# Shaping an antibody against thioredoxin

Thioredoxin is a small protein that reduces disulfide bonds through a pair of active-site cysteines.

Target sequence: MSVINVDDKSFNEKILNSKEPVLCDFWAEWCGPCKQIAPILKELAEEYSEKIKIAKINIDENPEIPSKYGIMSIPTLILFNKGQMVGTQIGLLEKSFLASWIDENI

The binder is an antibody Fv, numbered sequentially along each chain.

Starting sequences: VH: EVQLVESGGGLVQPGGSLRLSCAASGFTLNYDIMNWVRQAPGKGLEWVSWIDLFSGDIYYADSVKGRFTISRDNAKNSLSLQMNSLRDEDTAVYYCARDGDPNSYYGMGVWGQGTTVTVSS VL: DIQMTQSPSSVSASVGDRVTITCRASQGIKKVLAWYQQKPGKAPKFLIYAAKRLLSGVPSRFSGSGSGTDFTLTISSLQPEDFATYYCLQLRSDLLTFGGGTKVEIK

Predicted starting complex, target first:
Amino acid sequence: MSVINVDDKSFNEKILNSKEPVLCDFWAEWCGPCKQIAPILKELAEEYSEKIKIAKINIDENPEIPSKYGIMSIPTLILFNKGQMVGTQIGLLEKSFLASWIDENI
Amino acid sequence: EVQLVESGGGLVQPGGSLRLSCAASGFTLNYDIMNWVRQAPGKGLEWVSWIDLFSGDIYYADSVKGRFTISRDNAKNSLSLQMNSLRDEDTAVYYCARDGDPNSYYGMGVWGQGTTVTVSS
Amino acid sequence: DIQMTQSPSSVSASVGDRVTITCRASQGIKKVLAWYQQKPGKAPKFLIYAAKRLLSGVPSRFSGSGSGTDFTLTISSLQPEDFATYYCLQLRSDLLTFGGGTKVEIK
């Protein structure tokens, strides 16, 4: 399972209306820690392929959704379950921390 | 307060070696992207190398590749630049710099004061 | 390697003048461009990231613009403390490159 790209138009369908929990990565090309965490998210998408989906949204190309969720810094990871925000993490995080955090909230 | 302090500069003959050090204070070198940047007398800034302390990835400018080695010393909370086979064109002030200010974006936000390397016969 | 061509190499201007500095990338770098200010004998100071976003504490007379290959730093009303050399830096590639610098001199 790969990290899926979403945009302002597809966010509701792909994230909020998903039957599976979704971890959404808010990122931009100019964000160093966003690039550092991307390989970790790719690994987690494969390892958690039967448990969650992992998505990403570029905040420069898609201003509406980041504004709605008050994204003030990146990377920001928001975990959605049945359309509800169940957790938020900000900044660069180790894979083991992210895995534990996901497990605790799904 | 976050600070970087370079040391180890000096006078060396062509073909010689020097090891520069960059001591970090006010934060622990954990996941940072760290850079060396140099400036020859009267010239512009030239990027030398960076290391991603999170992934371990390392990159060098072509002008120094194979001669310089960037590394970290966790025991001393410091970054090093081993410079071998030095040439006249390596004469410069060497800065270490941490990528990003505390808000975690691309750009060298924290800089040391620099240490001078002179390569001369 | 991505080359950064910065112009002009120098400019003389009066206090209150509008100063414009340009950088051109040899290939597209999206918005992954930073601007730095350097005064003689000092380390560079980070001014702008992501082509247009000002660092905290940077005066609002500084602005950045551009995307892709063409980028501009503007000082809307030059002040005496703005005497410095300005550099752009691309961080799109793993091999970083600075522009050649623009020396801003106060008349």

The site includes the active-site loop from Glu29 to Gly32, the following helix bearing Pro33, Lys35, Gln36, Pro39 and Ile40, and nearby loops carrying Asp60, Glu61, Ile74 and Leu92 to Glu94. Antibody residues are always marked heavy or light; unmarked residues belong to thioredoxin.

Every structure and outcome here is predicted by computation, not measured. Each step makes several changes to the template, the best design so far.

## Step 1: heavy Tyr50, Phe105 and Leu106

The heavy chain takes tyrosine in place of heavy Trp50, phenylalanine in place of heavy Tyr105 and leucine in place of heavy Tyr106. Heavy Trp50 has no lasting contact, and heavy Tyr105 rests against Trp30. Heavy Tyr106 covers Trp30, Cys31, Gly32 and Lys35, and hydrogen-bonds to Trp30 backbone to backbone.

From what the model says, these changes likely enhance binding, and the variant becomes the template. Heavy Phe105 and heavy Leu106 both hold Trp30, and the backbone bond survives, suggesting that neither hydroxyl is needed. Heavy Tyr50 grazes Lys35, light Asp94 gains a salt bridge to that lysine, and heavy Phe54 reaches Leu93. No single change can take the credit.

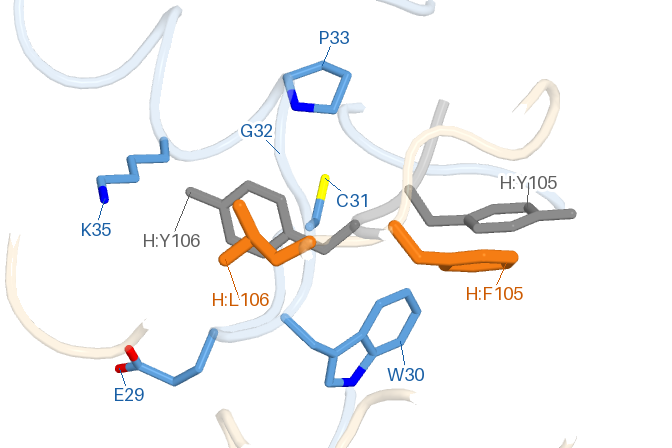
Heavy Leu106 and heavy Phe105 near Trp30, Gly32 and Lys35, with old side chains gray, new ones orange and target residues blue. Each close-up shows one of several predicted models, with close polar atoms joined by dashes; only those that persist from model to model count as bonds in the text.

## Step 2: heavy Gln33 and Glu54, light Tyr30

Glutamine goes in place of heavy Ile33, glutamate in place of heavy Phe54 and tyrosine in place of light Lys30. The isoleucine touches Gln36, the phenylalanine lies across Gln36, Ile40 and Leu92 to Glu94, and the lysine pairs with Glu29.

This yields a binder predicted to grip far less firmly than the template. It cannot be placed reliably, plausibly because a charge now faces a largely hydrophobic patch and a salt bridge is removed.

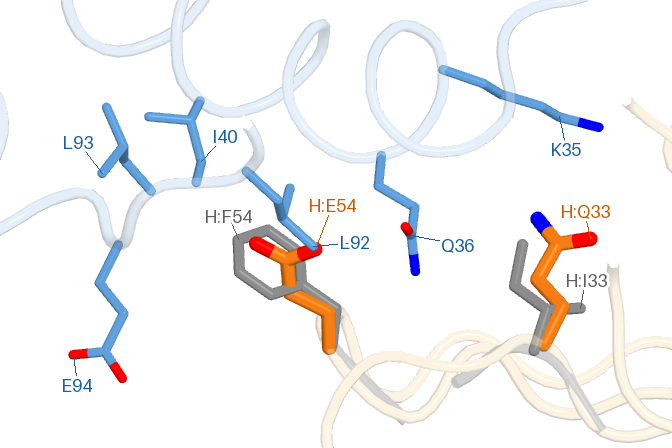
Heavy Glu54 and heavy Gln33, laid onto the template's pose, near Gln36, Ile40 and Leu92.

## Step 3: heavy Leu31 and Gln106, light Ser30

We put leucine in place of heavy Tyr31, glutamine in place of heavy Leu106 and serine in place of light Lys30. The old residues meet, respectively, Leu92 and Glu94, Trp30 and Gly32, and Glu29.

The substitutions sharply reduce predicted affinity. Heavy Gln106 keeps the leucine's contacts, but heavy Leu31 loses the hydrogen bond to Glu94 and light Ser30 loses the salt bridge to Glu29. Leaving these acids without those partners may explain the drop.

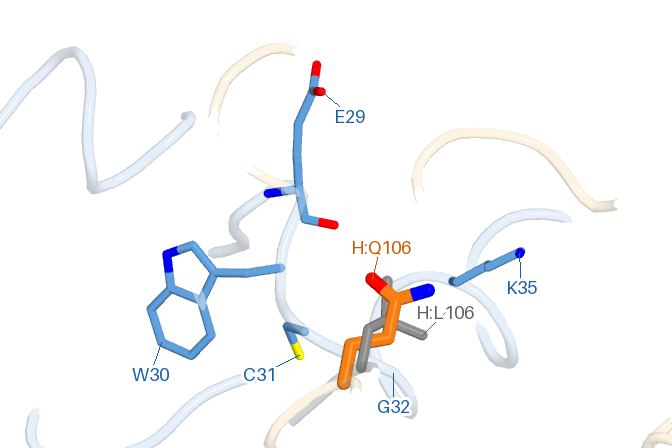
Glutamine in place of heavy Leu106, beside Trp30 and Gly32.

## Step 4: heavy Ala106, light Val50

Alanine goes in place of heavy Leu106, which lies against Trp30 and Gly32, and valine in place of light Ala50, another neighbor of Trp30.

The model says this likely diminishes binding greatly, and it finds no dependable arrangement. Shrinking one neighbor of the indole ring while enlarging another may spoil its fit.

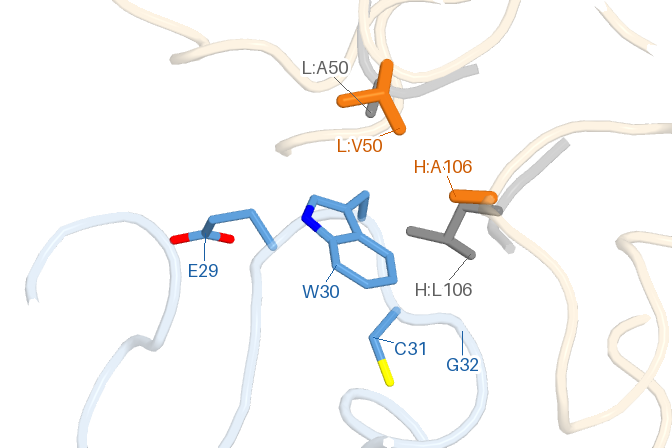
Heavy Ala106 and light Val50 around Trp30.

## Step 5: heavy Gly106, light His92 and Trp94

Here glycine stands in place of heavy Leu106, histidine in place of light Arg92 and tryptophan in place of light Asp94. The leucine contacts Trp30 and Gly32, while the arginine and aspartate form salt bridges with Glu29 and Lys35, respectively.

The resulting binder is expected to hold much less firmly than the template. Its position is uncertain, but losing charge pairs and loosening the loop with glycine could both contribute.

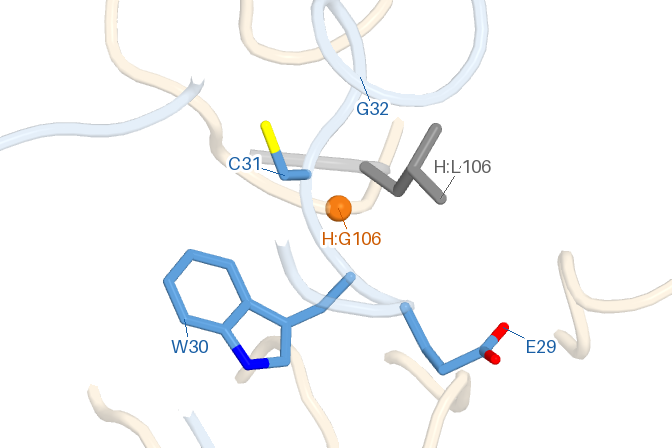
Heavy Gly106, superimposed on the template's pose, near Trp30 and Gly32.

## Step 6: heavy Gly104 and Tyr106, light Lys92

We try glycine in place of heavy Ser104, tyrosine in place of heavy Leu106 and lysine in place of light Arg92. The serine touches Pro33, the leucine meets Trp30 and Gly32, and the arginine pairs with Glu29.

These substitutions reduce computed affinity. Heavy Tyr106 matches the leucine's contacts, but heavy Gly104 only brushes Trp30 to Pro33, and light Lys92 hardly reaches Glu29. Keeping a charge evidently need not keep a salt bridge, perhaps because lysine is shorter than arginine.

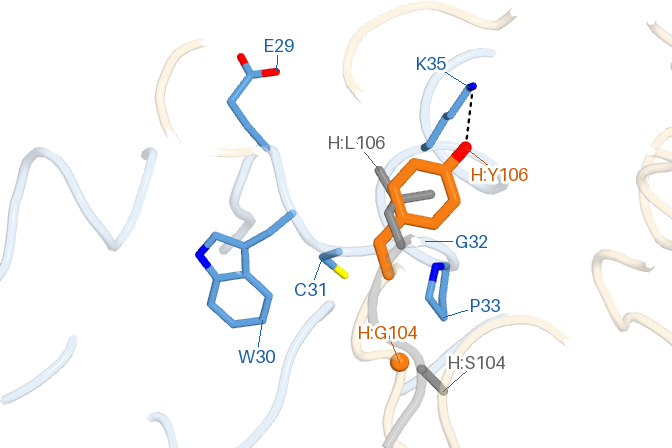
Heavy Tyr106 and heavy Gly104 alongside Trp30, Gly32 and Pro33.

## Step 7: heavy Lys104 and Val106, light Ala93

Lysine goes in place of heavy Ser104, next to Pro33; valine in place of heavy Leu106, against Trp30 and Gly32; and alanine in place of light Ser93, which skims Lys35.

According to the model, binding likely falls steeply, and no clear pose emerges. A long lysine and a beta-branched valine may fit poorly where the two backbones approach closely.

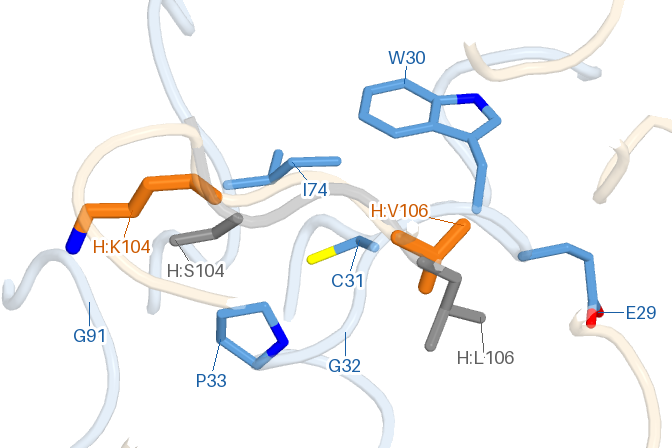
Heavy Val106 and heavy Lys104 near Trp30, Pro33 and Ile74.

## Step 8: light Val49 and Glu94

This step has valine in place of light Tyr49, a framework residue against Trp30, and glutamate in place of light Asp94, the partner of Lys35.

It yields a binder predicted to grip about as firmly, so the template stays. Light Val49 still touches Trp30. The Lys35 salt bridge disappears and light Lys30 stops packing against Glu29, but heavy Leu106 and the backbone of light Leu91 now engage Lys35, which may compensate.

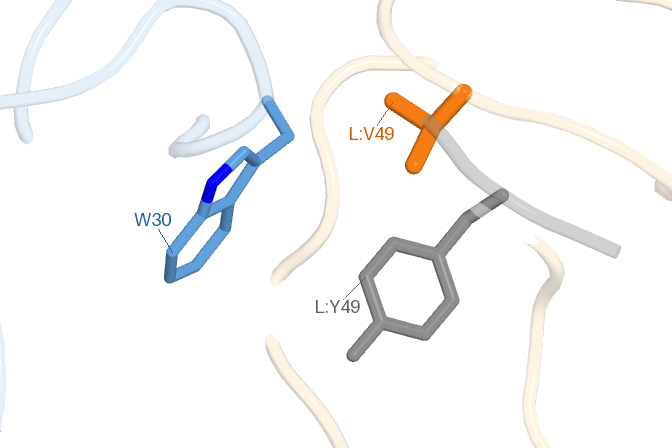
Valine in place of light Tyr49, beside Trp30.

## Step 9: heavy Tyr32, Pro52 and Trp54

We put tyrosine in place of heavy Asp32, proline in place of heavy Asp52 and tryptophan in place of heavy Phe54. The first grazes Gln36, the second hydrogen-bonds to it, and the third covers the patch around Ile40 and Leu92.

The substitutions greatly reduce modelled affinity and leave the complex ill defined. Proline cannot make the aspartate's side-chain hydrogen bond, and tryptophan may be too large for the patch.

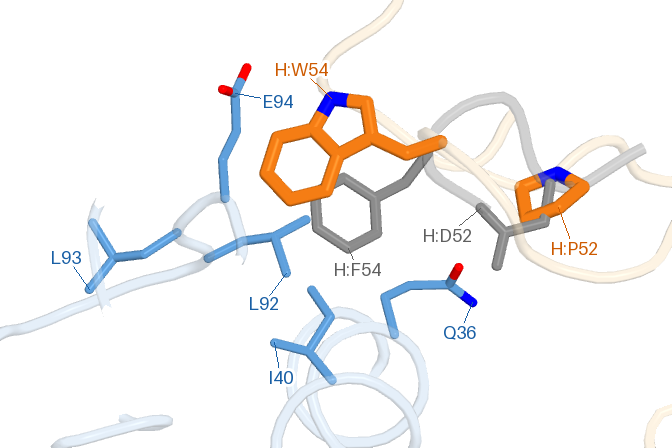
Heavy Trp54 and heavy Pro52 near Gln36, Ile40 and Leu92.

## Step 10: heavy Asn55, light Gly49

Asparagine goes in place of heavy Ser55, which has no persistent contact, and glycine in place of light Tyr49, which touches Trp30.

From what the model says, the pair likely enhances binding, and both changes enter the template. Heavy Asn55 hydrogen-bonds to the backbone of Gln36 and rests on Pro39, while heavy Leu106 reaches Lys35. Light Gly49 leaves Trp30, and light Arg53 loses its salt bridge to Asp60. The new hold on the helix may outweigh those losses.

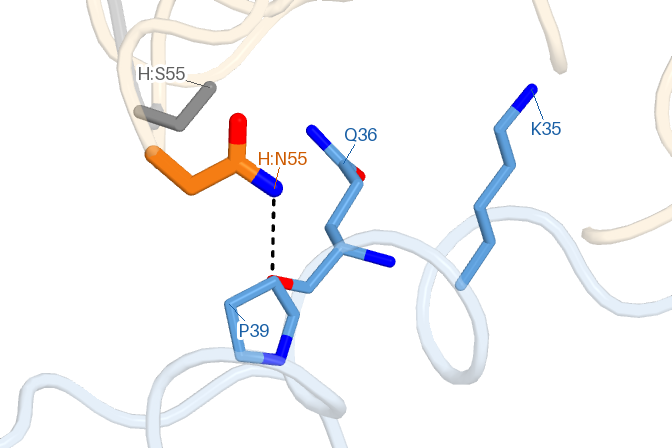
Asparagine in place of heavy Ser55, beside Gln36 and Pro39.

## Step 11: heavy Tyr105, light Glu32 and Val92

We try tyrosine in place of heavy Phe105, glutamate in place of light Val32 and valine in place of light Arg92. Heavy Phe105 touches Trp30, light Arg92 now simply leans on Glu29, and light Val32 contacts both.

The predicted grip is far weaker than the template's, with no trustworthy pose. Repulsion between light Glu32 and the target's Glu29 is a reasonable suspect, since the starting design accommodates heavy Tyr105.

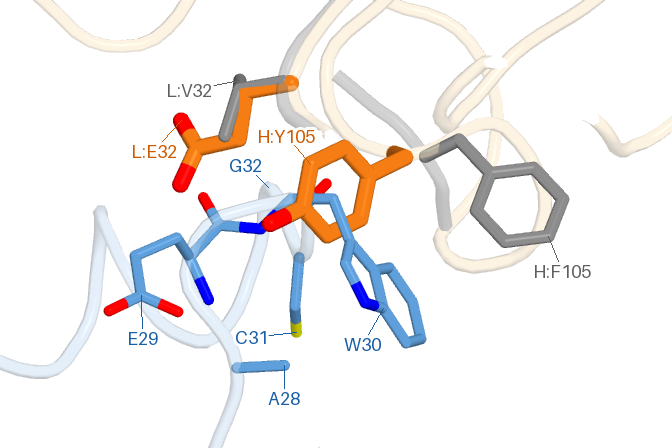
Light Glu32 and heavy Tyr105, laid onto the template's pose, near Glu29 and Trp30.

## Step 12: heavy Gln33, Pro50 and Met55

Glutamine goes in place of heavy Ile33, proline in place of heavy Tyr50 and methionine in place of heavy Asn55. The isoleucine touches Gln36, the tyrosine now hydrogen-bonds to Lys35, and the asparagine bonds to the Gln36 backbone.

These substitutions severely reduce expected affinity, and the model cannot settle the binder in position. Probably the loss of polar groups facing the helix matters, and proline may also distort its strand.

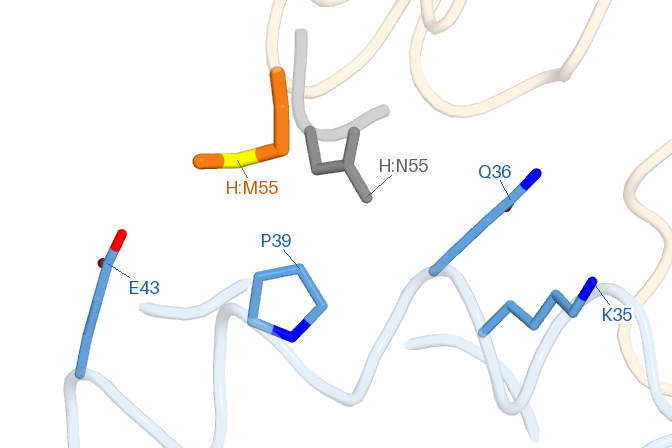
Methionine in place of heavy Asn55, near Gln36 and Pro39.

## Step 13: heavy Ser57, light Lys32 and Gln94

Here serine stands in place of heavy Asp57, which brushes Pro39; lysine in place of light Val32, against Glu29 and Trp30; and glutamine in place of light Asp94, paired with Lys35.

The model indicates that binding likely diminishes greatly, and offers no reliable contacts. Variants with either charge at light position 32 fare badly, hinting that compact nonpolar packing matters there, though neither change is tested alone.

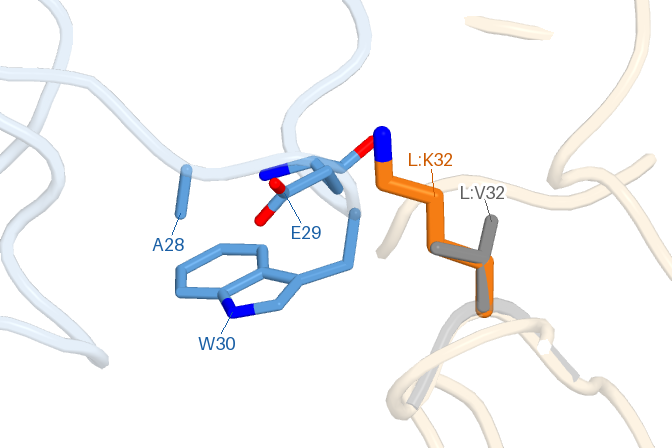
Light Lys32, superimposed on the template's pose, near Glu29 and Trp30.

## Step 14: heavy Val33, Trp105 and Trp106

We put valine in place of heavy Ile33, which touches Gln36, and tryptophan in place of both heavy Phe105 and heavy Leu106, which lie against Trp30.

This yields a binder computed to hold far less firmly, without a well-defined pose. Adjacent indoles may overcrowd the space around Trp30.

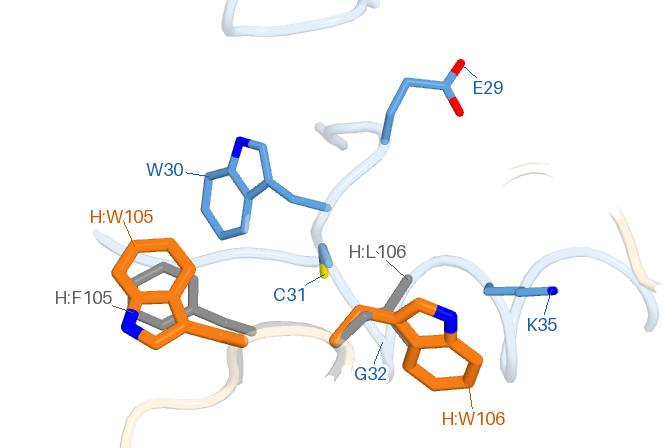
Heavy Trp105 and heavy Trp106 near Trp30, Gly32 and Lys35.

## Step 15: heavy Pro32 and Thr103, light Leu92

Proline goes in place of heavy Asp32, threonine in place of heavy Asn103 and leucine in place of light Arg92. The aspartate grazes Gln36, the asparagine has no stable contact, and the arginine leans on Glu29.

The substitutions enhance predicted affinity and join the template. Each new residue contacts the target much as its predecessor does, and light Arg53 gains packing against Trp30. The contacts hardly explain the gain; proline may stiffen its loop in a useful shape.

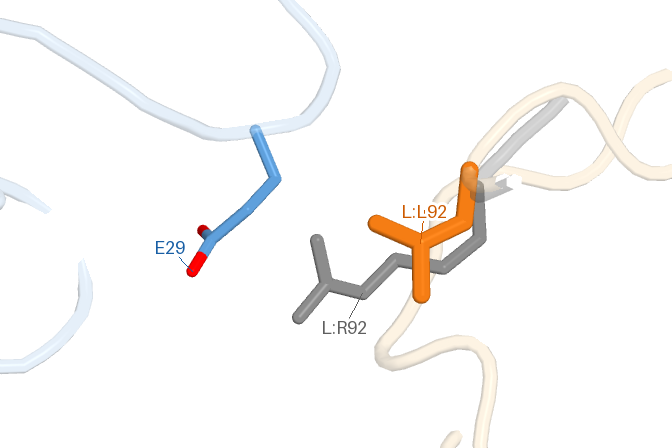
Leucine in place of light Arg92, beside Glu29.

## Step 16: heavy Asn33 and Glu106

This step has asparagine in place of heavy Ile33, against Gln36, and glutamate in place of heavy Leu106, against Trp30, Gly32 and Lys35.

By the model's account, binding likely weakens greatly, and placement is uncertain. Glutamate could in principle pair with Lys35, but stripping water from polar groups at these packed positions may cost more.

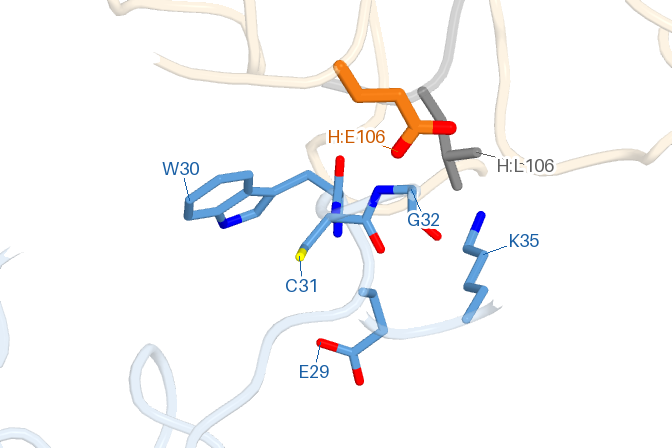
Glutamate in place of heavy Leu106, near Trp30 and Lys35.

## Step 17: heavy Gly104 and Ser106, light Tyr49

We try glycine in place of heavy Ser104, serine in place of heavy Leu106 and tyrosine in place of light Gly49. Heavy Ser104 touches Pro33 and bonds to Gly32 backbone to backbone. Heavy Leu106 covers Trp30, Gly32 and Lys35, while light Gly49 makes no regular contact.

The resulting binder is predicted to grip much less firmly. Light Tyr49 regains Trp30, and heavy Ser106 hydrogen-bonds to the backbones of Trp30 and Gly32. However, heavy Gly104 shifts its backbone bond to Ile74, heavy Tyr50 loses its bond to Lys35, and light Lys30 loses a salt bridge to Glu61. The new contacts apparently cannot offset these losses and the missing leucine packing.

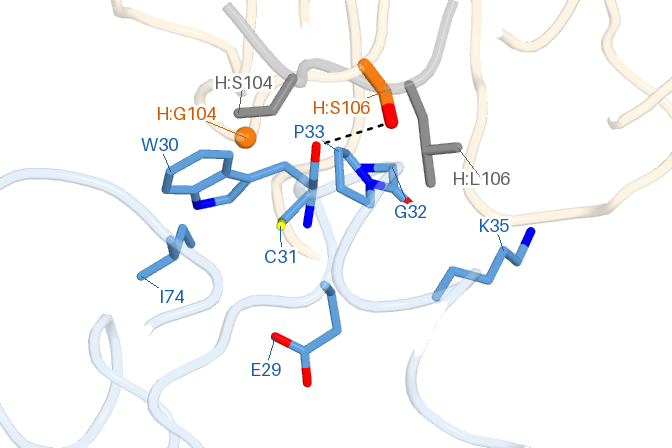
Heavy Ser106 and heavy Gly104 with Trp30, Gly32 and Ile74.

## The resulting design

The best design is the template from step 15, which accumulates the changes of steps 1, 10 and 15. It is predicted to bind far better than the start, with a confidently modelled interface.

Final sequences: VH: EVQLVESGGGLVQPGGSLRLSCAASGFTLNYPIMNWVRQAPGKGLEWVSYIDLFNGDIYYADSVKGRFTISRDNAKNSLSLQMNSLRDEDTAVYYCARDGDPTSFLGMGVWGQGTTVTVSS VL: DIQMTQSPSSVSASVGDRVTITCRASQGIKKVLAWYQQKPGKAPKFLIGAAKRLLSGVPSRFSGSGSGTDFTLTISSLQPEDFATYYCLQLLSDLLTFGGGTKVEIK

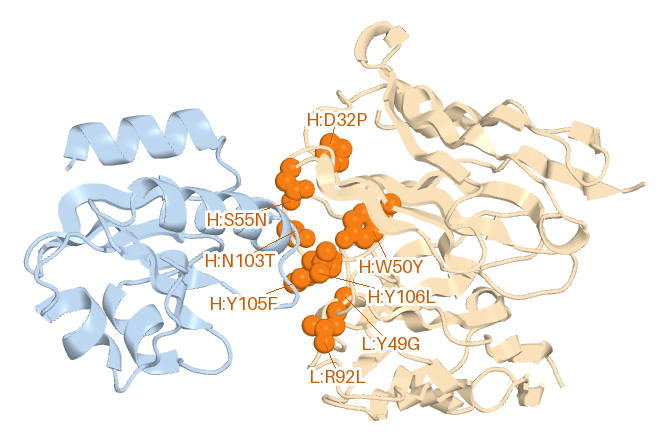
The final complex, with thioredoxin pale blue, the antibody pale orange and side chains that differ from the start as orange spheres.

## What thioredoxin wants from a binder

The predictions favor a nonpolar surround for Trp30: an aromatic ring at heavy 105, leucine at heavy 106, and compact side chains at light 32 and light 50. Backbone hydrogen bonds from heavy Leu106 and heavy Ser104 fasten the active-site loop. An aromatic ring at light 49 appears dispensable.

Along the helix, they favor heavy Ile33 against Gln36, with hydrogen bonds from heavy Asp52 and heavy Asn55 to that residue and from heavy Tyr50 to Lys35. Heavy Phe54 covers Ile40 and Leu92, and heavy Tyr31 bonds to Glu94. Complementary charges line the rim, with light Lys30 facing Glu29 and Glu61, light Lys31 facing Asp60, and light Asp94 facing Lys35. That last pairing seems replaceable, and light 92 needs no charge.

Because the changes come in groups, the cautions are inferences. The predictions disfavor charge at heavy 54 or light 32, polar residues at heavy 33, proline at heavy 50 or heavy 52, and smaller, bulkier or polar replacements for heavy Leu106.